Designing an antibody Fv against a gamma-glutamylcyclotransferase family protein

The target was a gamma-glutamylcyclotransferase family protein from the PVC group: MTQRLFVYGTLKRGLSRHAALAGQRFLGPGRTQPHYRLYVVADFPGLVRVADGAGRSIRGEVWEVSEACLRRLDEIEGVADALFYRAPVELTPPFDDRPVLAYLYAAPVRRLREFPGDEWPYRSSHPAD

The starting binder was an antibody Fv: VH: EVQLVESGGGLVQPGGSLRLSCAASGFTLNHISIHWVRQAPGKGLEWVASIFVSKGVTSYADSVKGRFTISADTSKNTAYLQMNSLRAEDTAVYYCARDGNDRDSDGKLILVTYMAYWGQGTLVTVSS VL: DIQMTQSPSSLSASVGDRVTITCRASQSIEIQLAWYQQKPGKAPKLLIYSADDLQSGVPSRFSGSRSGTDFTLTISSLQPEDFATYYCQQNWDTPYTFGQGTKVEIK

A model of the two together, with the target as the first chain:
Amino acid sequence: MTQRLFVYGTLKRGLSRHAALAGQRFLGPGRTQPHYRLYVVADFPGLVRVADGAGRSIRGEVWEVSEACLRRLDEIEGVADALFYRAPVELTPPFDDRPVLAYLYAAPVRRLREFPGDEWPYRSSHPAD
Amino acid sequence: EVQLVESGGGLVQPGGSLRLSCAASGFTLNHISIHWVRQAPGKGLEWVASIFVSKGVTSYADSVKGRFTISADTSKNTAYLQMNSLRAEDTAVYYCARDGNDRDSDGKLILVTYMAYWGQGTLVTVSS
Amino acid sequence: DIQMTQSPSSLSASVGDRVTITCRASQSIEIQLAWYQQKPGKAPKLLIYSADDLQSGVPSRFSGSRSGTDFTLTISSLQPEDFATYYCQQNWDTPYTFGQGTKVEIK
């Protein structure tokens, strides 16, 4: 059994935790609906869902992952300790036709800075597609 | 009760390697950052590397990228700094430090990323 | 890289004096600045975090403030144990740079 996972931080190809997706299937680049904000935590990002009209569209990658991979990722993401939680994420086409999960940041953001770009780790937003 | 003890410093020739250890007690490494900060004799403080242990997220100063590797072993409650291709300018006292991360009364993580607890340092001398 | 510029590099003061030390960031870091105290032969000790929050166990004569990219550490009435070197550090972005330090000496 497999699930779709949107990754937007250190799990992305070429970044420091990408090896945790070894053996999983890359489906393509993805982008959230404009209902999210990305915060800088301890040199990794945390995605937070916010009220409509207050958010941004965040770029990342969509992967097909096994349940075994999700169990490993839950440990890495500190789900048991409420650092992150796994939940559906709202994506734009072509990944809006099936449920896609993401790790959303669960701890307070009031002392964190918002990431200035729309794709970690790039501090400038991409030109419009 | 929080304690950090560095070890593994010593005299090494240029191009050599050392592995520093940072043994933690009074807390577990989960969901905290460990930092290495160095101070050359008579000089100021320089951040070297950090790791957020549970996520394995690492970062490095440009002066050490590709030569130094920070890691942690939660089963031994110990962080490490592997230093390769050492240069004379790496001569310093090396401190490990942890952040002020804690849990609130509801058990939720409170992230305080400033270096709240420090060890006493270990001297590394790179000289022929 | 974010440059952290401290001033002065050193100062001489008497017990009871009000001492101010400044730290300027080369770009906005909002409130993500800490102050540390270091005595000779000892590890640094955190005094102030988030620009103006006093670390537990630090005397209330220490305070921090911010105006834009300018940060100030104030010791309202200098005590004998406050003769040390003080460093600021930003944690806005890697590398987490320190200021060059300010040595506070007895006059």

The site consisted largely of target loops. On one side, the heavy chain met a hydrophobic patch formed by target Ala42, Phe44 and Leu83, with acidic Glu77 and Asp81 nearby. On the other, the light chain faced target Arg111, Arg113 and Arg123. Numbering runs sequentially along each chain and follows no antibody convention. All structures were predicted, and each effect came from comparing computed interfaces, with nothing measured.

The first trial combined heavy-chain p.His31Asn with light-chain p.Gln32His, and predicted affinity increased. The asparagine kept the hydrogen bond that histidine had made to target Asp81. In CDR-L1, where glutamine had only grazed the surface, the new histidine ring lay against target Leu112 and Arg113. That packing was a plausible source of the gain, although neither change was tested alone. Both entered the working design.

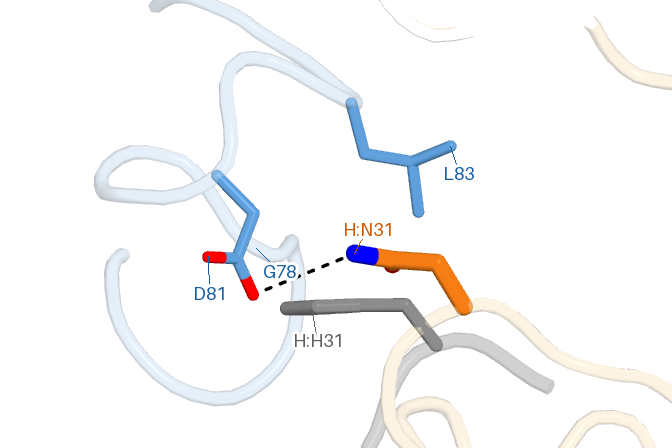
Heavy-chain p.His31Asn is shown with the old side chain in gray, the new one in orange, and target Gly78, Asp81 and Leu83 in blue. Here and below, any dashes link polar atoms that lie close in one sampled model; the text goes by what most predictions agree on, which may be fewer bonds.

Heavy-chain p.Lys108Asn and light-chain p.Asp93Glu came next, and the predicted effect was neutral. Neither residue at heavy-chain position 108 made a steady contact. The light-chain glutamate kept the salt bridge to target Arg123 but gave up the one to Arg113, while heavy-chain Arg103 lost its bridge to target Asp81. These losses did not show in the ranking, and the working design stayed as it was.

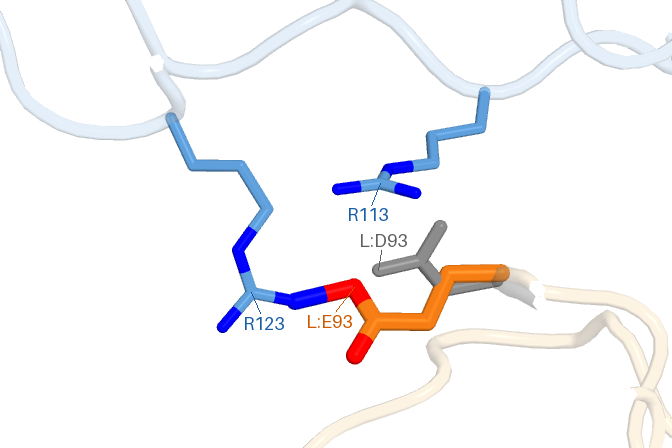
Light-chain p.Asp93Glu is shown with target Arg113 and Arg123.

With heavy-chain p.Asn31Asp and p.Ser59Asn plus light-chain p.Trp92Glu, the Fv ranked far worse. It could not be placed reliably, so only the old contacts offered clues. The aspartate may have been repelled by target Asp81, and the glutamate removed a ring that had rested on target Arg113. Heavy-chain Ser59 had merely brushed target Asp43.

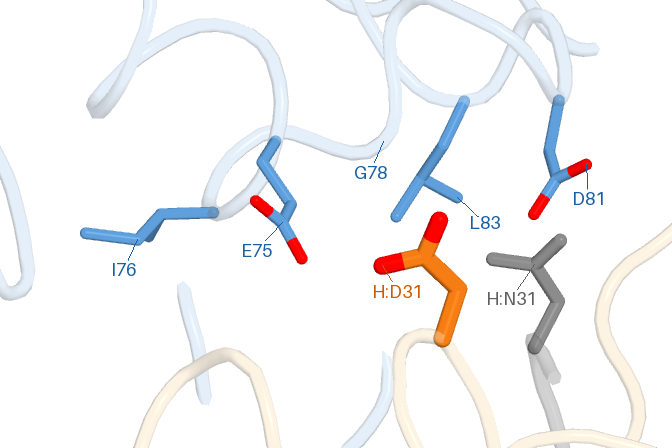
Heavy-chain p.Asn31Asp is shown near target Glu75, Gly78, Asp81 and Leu83.

The fourth trial introduced heavy-chain p.Asn31Phe, p.Gly56Leu and p.Ile110Val, which the calculation favored. In CDR-H1, phenylalanine traded the hydrogen bond for packing against target Gly78, Asp81 and Leu83. In CDR-H2, leucine leaned on target Arg17, which glycine had hardly reached, while the CDR-H3 valine made no lasting contact. Nearby, heavy-chain Ser54 took over the backbone hydrogen bond to target Arg17 from heavy-chain Lys55, which now engaged target Ser16 and Thr10. Burying more nonpolar surface probably helped, and all three changes were kept.

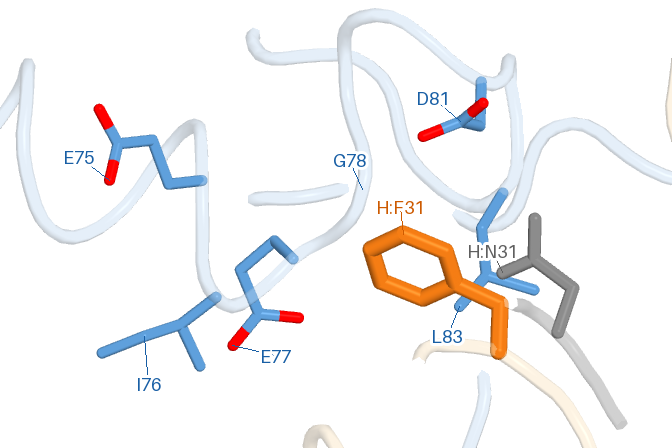
Heavy-chain p.Asn31Phe is shown with target Glu75 through Gly78, Asp81 and Leu83.

Pairing heavy-chain p.Lys55His with light-chain p.Asp53Tyr decreased predicted affinity sharply. No dependable model of the complex emerged. The lysine had formed a salt bridge with target Glu77, and the aspartate one with target Arg111. Largely neutral rings could reproduce neither charge pair, which may explain the result.

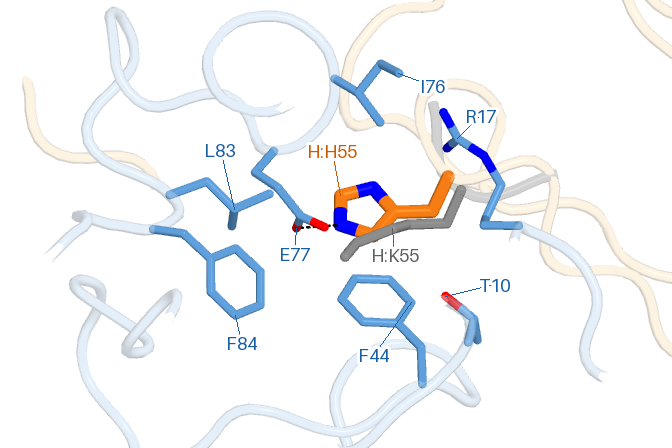
Heavy-chain p.Lys55His is shown among target Thr10, Arg17, Phe44 and Glu77.

A variant carrying heavy-chain p.Ile32Val and light-chain p.Trp92Tyr was predicted to bind more tightly. Tyrosine did what tryptophan had done in CDR-L3, lying against target Arg113 and keeping the backbone hydrogen bond to it. Heavy-chain position 32 had no steady target contact before or after. The contacts did not explain the gain, but both changes joined the working design.

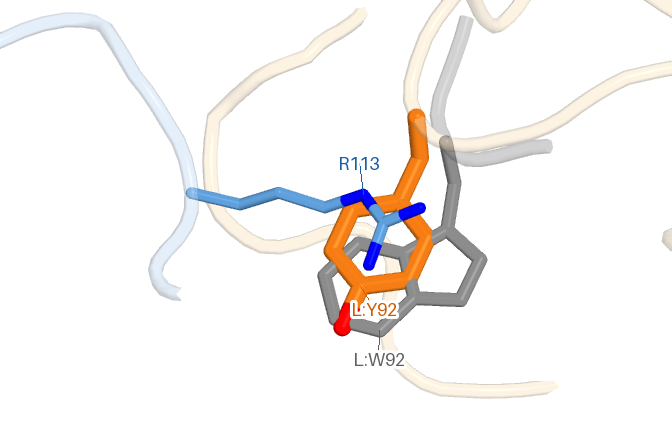
Light-chain p.Trp92Tyr is shown beside target Arg113.

For heavy-chain p.Leu56Gly with p.Thr113Pro, the predicted effect was strongly negative. Returning to glycine removed most of the contact with target Arg17, and proline lost the threonine's packing against target Ala42. Both residues also alter backbone freedom, so a looser CDR-H2 or a distorted CDR-H3 could have added to the cost.

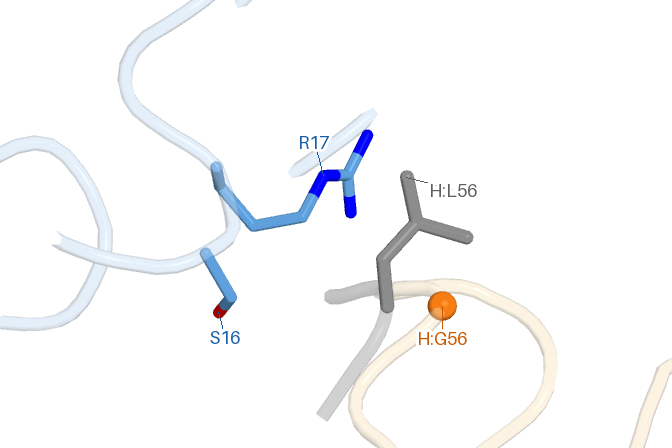
Heavy-chain p.Leu56Gly is shown with target Ser16 and Arg17.

The eighth trial, heavy-chain p.Lys55Gln with light-chain p.Glu30Asp, ranked worse. Glutamine stayed against target Phe44 and hydrogen-bonded to target Thr10, Glu77 and the Ile76 backbone, but it could not form the salt bridge. Neutral hydrogen bonds seemed an incomplete substitute for the charge. However, the shorter light-chain aspartate also lost a glancing contact with target Arg113, and heavy-chain Val57 came off target Phe44.

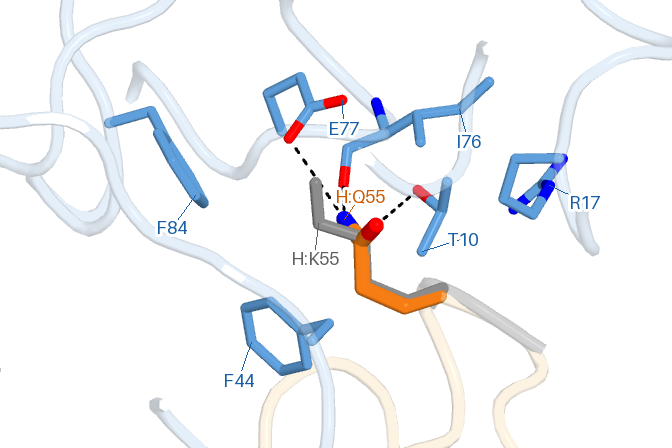
Heavy-chain p.Lys55Gln is shown with target Thr10, Phe44, Ile76 and Glu77.

Heavy-chain p.Phe52Pro, p.Ser54Gly and p.Asp104Lys, together with light-chain p.Glu30Arg, were heavily disfavored by the calculation. The Fv adopted a different pose, in which the new arginine paired with target Glu119 and Asp129 and lay against Tyr122. Meanwhile, CDR-H2 lost the phenylalanine's hold on target Ala42, Phe44 and Leu83, along with the serine's hydrogen bonds to target Arg17 and Ile76. The new lysine found no steady partner on the target. Salt bridges elsewhere apparently could not make up for the CDR-H2 losses.

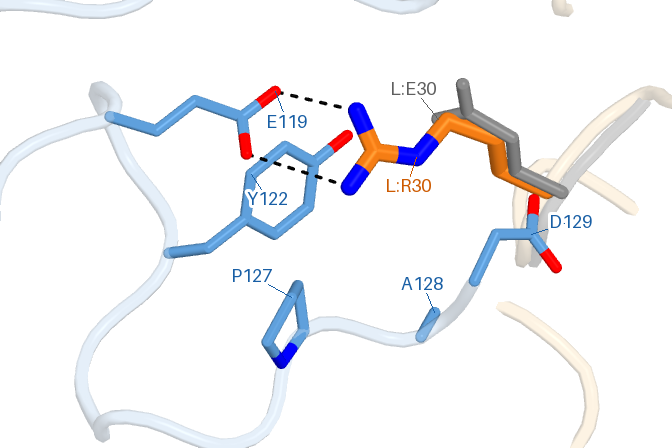
Light-chain p.Glu30Arg is shown near target Glu119, Tyr122 and Asp129, with the old binder laid onto the new pose.

The tenth trial made heavy-chain p.Phe31His, p.Ser54Arg, p.Lys55Arg and p.Leu109Pro, and the Fv was predicted to bind far more weakly. Its placement was too uncertain to interpret. The phenylalanine had covered target Gly78 and Asp81, and the leucine target Leu83. Adjacent arginines may also have crowded the space near target Ile76 and Glu77 despite offering a suitable charge, but no single change could be blamed.

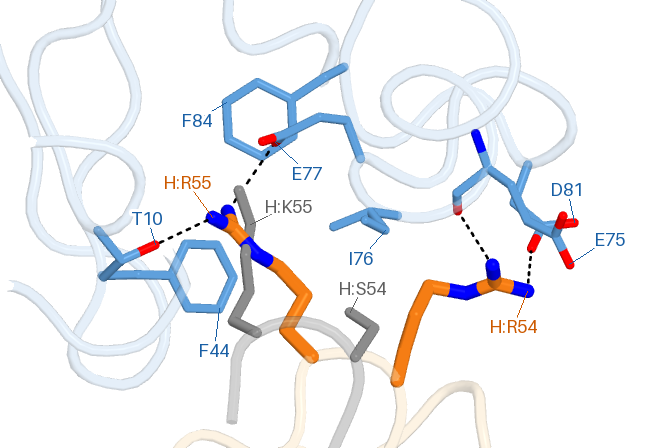
Heavy-chain p.Lys55Arg and p.Ser54Arg are shown with target Phe44, Glu75, Ile76, Glu77 and Asp81.

Heavy-chain p.Lys55Phe and light-chain p.Asp93Tyr together had a large negative predicted effect. Both rings found packing partners, phenylalanine among target Arg17, Phe44, Glu77, Leu83 and Phe84, and tyrosine against target Arg113 and Arg123. Yet both positions lost their salt bridges, and heavy-chain Ser54 and Leu56 let go of target Arg17. At these positions, complementary charge appeared to matter more than added bulk.

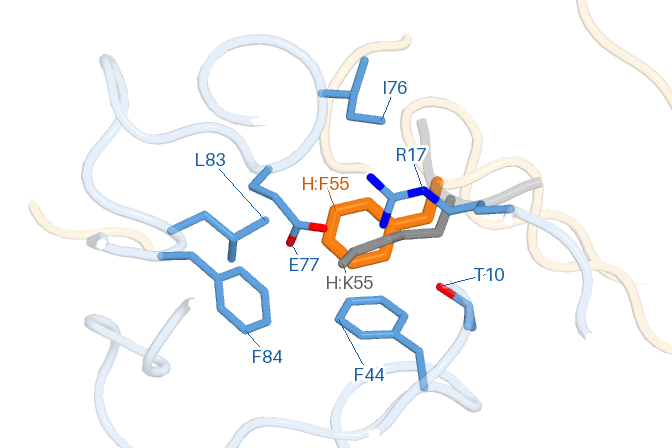
Heavy-chain p.Lys55Phe is shown among target Arg17, Phe44, Glu77, Leu83 and Phe84.

When heavy-chain p.Thr113Trp was combined with light-chain p.Asp53Glu, predicted affinity decreased. Tryptophan reached target Val41 as well as Ala42, and glutamate preserved the bridge to target Arg111, which also gained light-chain Ile31 and Asp52 as partners. The visible loss was the packing of heavy-chain Phe52 against target Ala42. The large indole may have competed for that surface, though the contacts gave no clear answer.

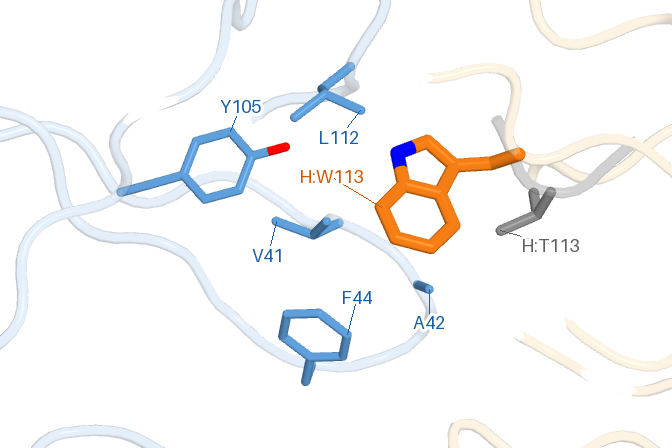
Heavy-chain p.Thr113Trp is shown with target Val41, Ala42, Phe44 and Tyr105.

Heavy-chain p.Phe52His and p.Leu109Ile with light-chain p.Ile31Val ranked much worse. Histidine stayed on target Phe44 but lost Ala42 and Leu83, and the branched isoleucine also left target Leu83. Heavy-chain Val57 slipped from target Phe44, and heavy-chain Arg103 lost its bridge to target Asp81. The light-chain position had no steady contact either way, so poorer coverage of the hydrophobic patch was a likely cause.

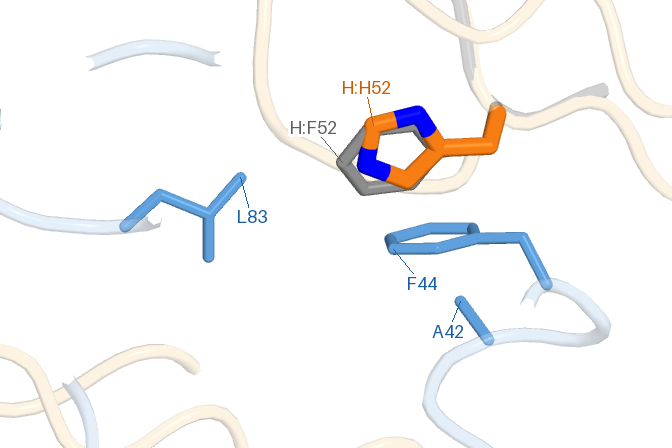
Heavy-chain p.Phe52His is shown with target Ala42, Phe44 and Leu83.

The fourteenth trial brought together heavy-chain p.Leu29Ile, p.Asp106Ser and p.Val112Ile and light-chain p.Asp93Glu, and the predicted effect was positive. None of these heavy-chain positions held a steady target contact before or after. Unlike in the second trial, the glutamate bridged both target Arg113 and Arg123, just as aspartate had. An indirect effect on loop shape was possible, but these contacts left the gain unexplained. All four changes were carried forward.

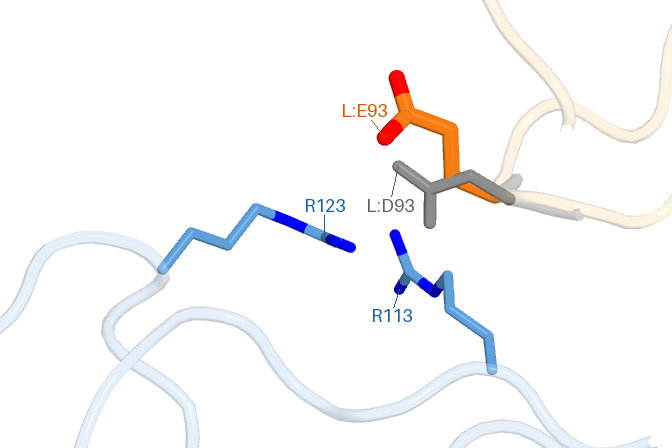
Light-chain p.Asp93Glu is shown beside target Arg113 and Arg123.

Heavy-chain p.Val57Trp with light-chain p.Tyr92Val was strongly disfavored by the calculation. The complex could not be modelled with confidence. Tryptophan may have been too large where valine had met target Asp43, and the light-chain change removed the ring lying on target Arg113.

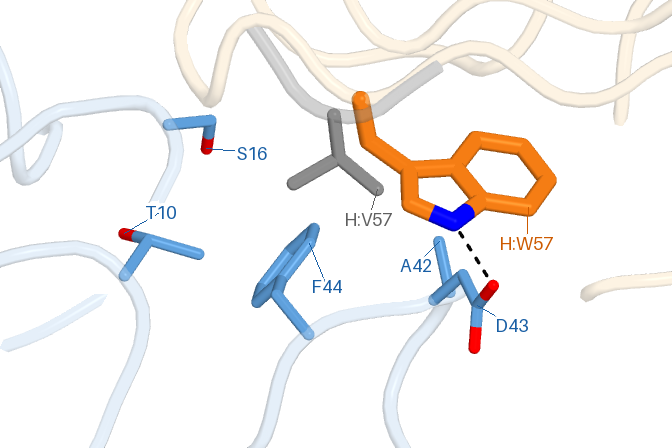
Heavy-chain p.Val57Trp is shown near target Ala42, Asp43 and Phe44.

The best design was therefore the one from the fourteenth trial: VH: EVQLVESGGGLVQPGGSLRLSCAASGFTINFVSIHWVRQAPGKGLEWVASIFVSKLVTSYADSVKGRFTISADTSKNTAYLQMNSLRAEDTAVYYCARDGNDRDSSGKLVLITYMAYWGQGTLVTVSS VL: DIQMTQSPSSLSASVGDRVTITCRASQSIEIHLAWYQQKPGKAPKLLIYSADDLQSGVPSRFSGSRSGTDFTLTISSLQPEDFATYYCQQNYETPYTFGQGTKVEIK

It ranked far better than the start, with a confidently predicted interface. It carried heavy-chain p.Leu29Ile, p.His31Phe, p.Ile32Val, p.Gly56Leu, p.Asp106Ser, p.Ile110Val and p.Val112Ile, and light-chain p.Gln32His, p.Trp92Tyr and p.Asp93Glu.

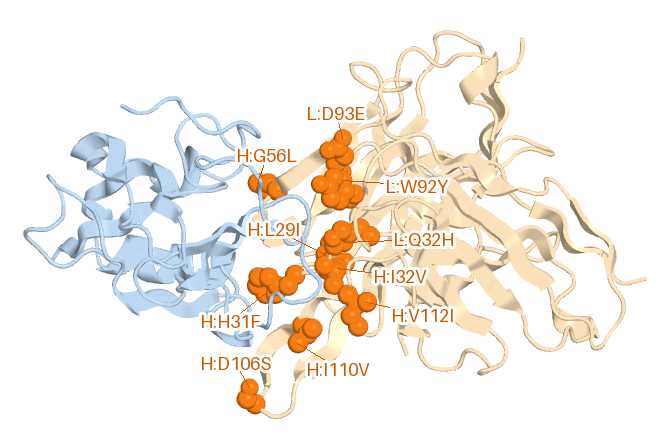
The final complex is shown with the target in pale blue, the binder in pale orange, and side chains that differ from the start as orange spheres.

Because changes always came in groups, the preference at each position remained an inference. The predictions favored nonpolar heavy-chain side chains on and around the hydrophobic patch: Phe52 on target Ala42 and Phe44, Leu109 and Leu111 on target Leu83, Phe31 on target Gly78 and Asp81, and Leu56 on target Arg17. Beside these, they favored heavy-chain Lys55 paired with target Glu77 and heavy-chain Arg103 with target Asp81, while heavy-chain positions 54, 57 and 113 stayed compact. For the target's arginines, they favored light-chain acids at 53 and 93 and rings at 32 and 92. They disfavored designs that replaced heavy-chain Lys55 or Phe52, traded salt bridges for aromatic bulk, removed the ring at light-chain 92, or put proline at a contact position.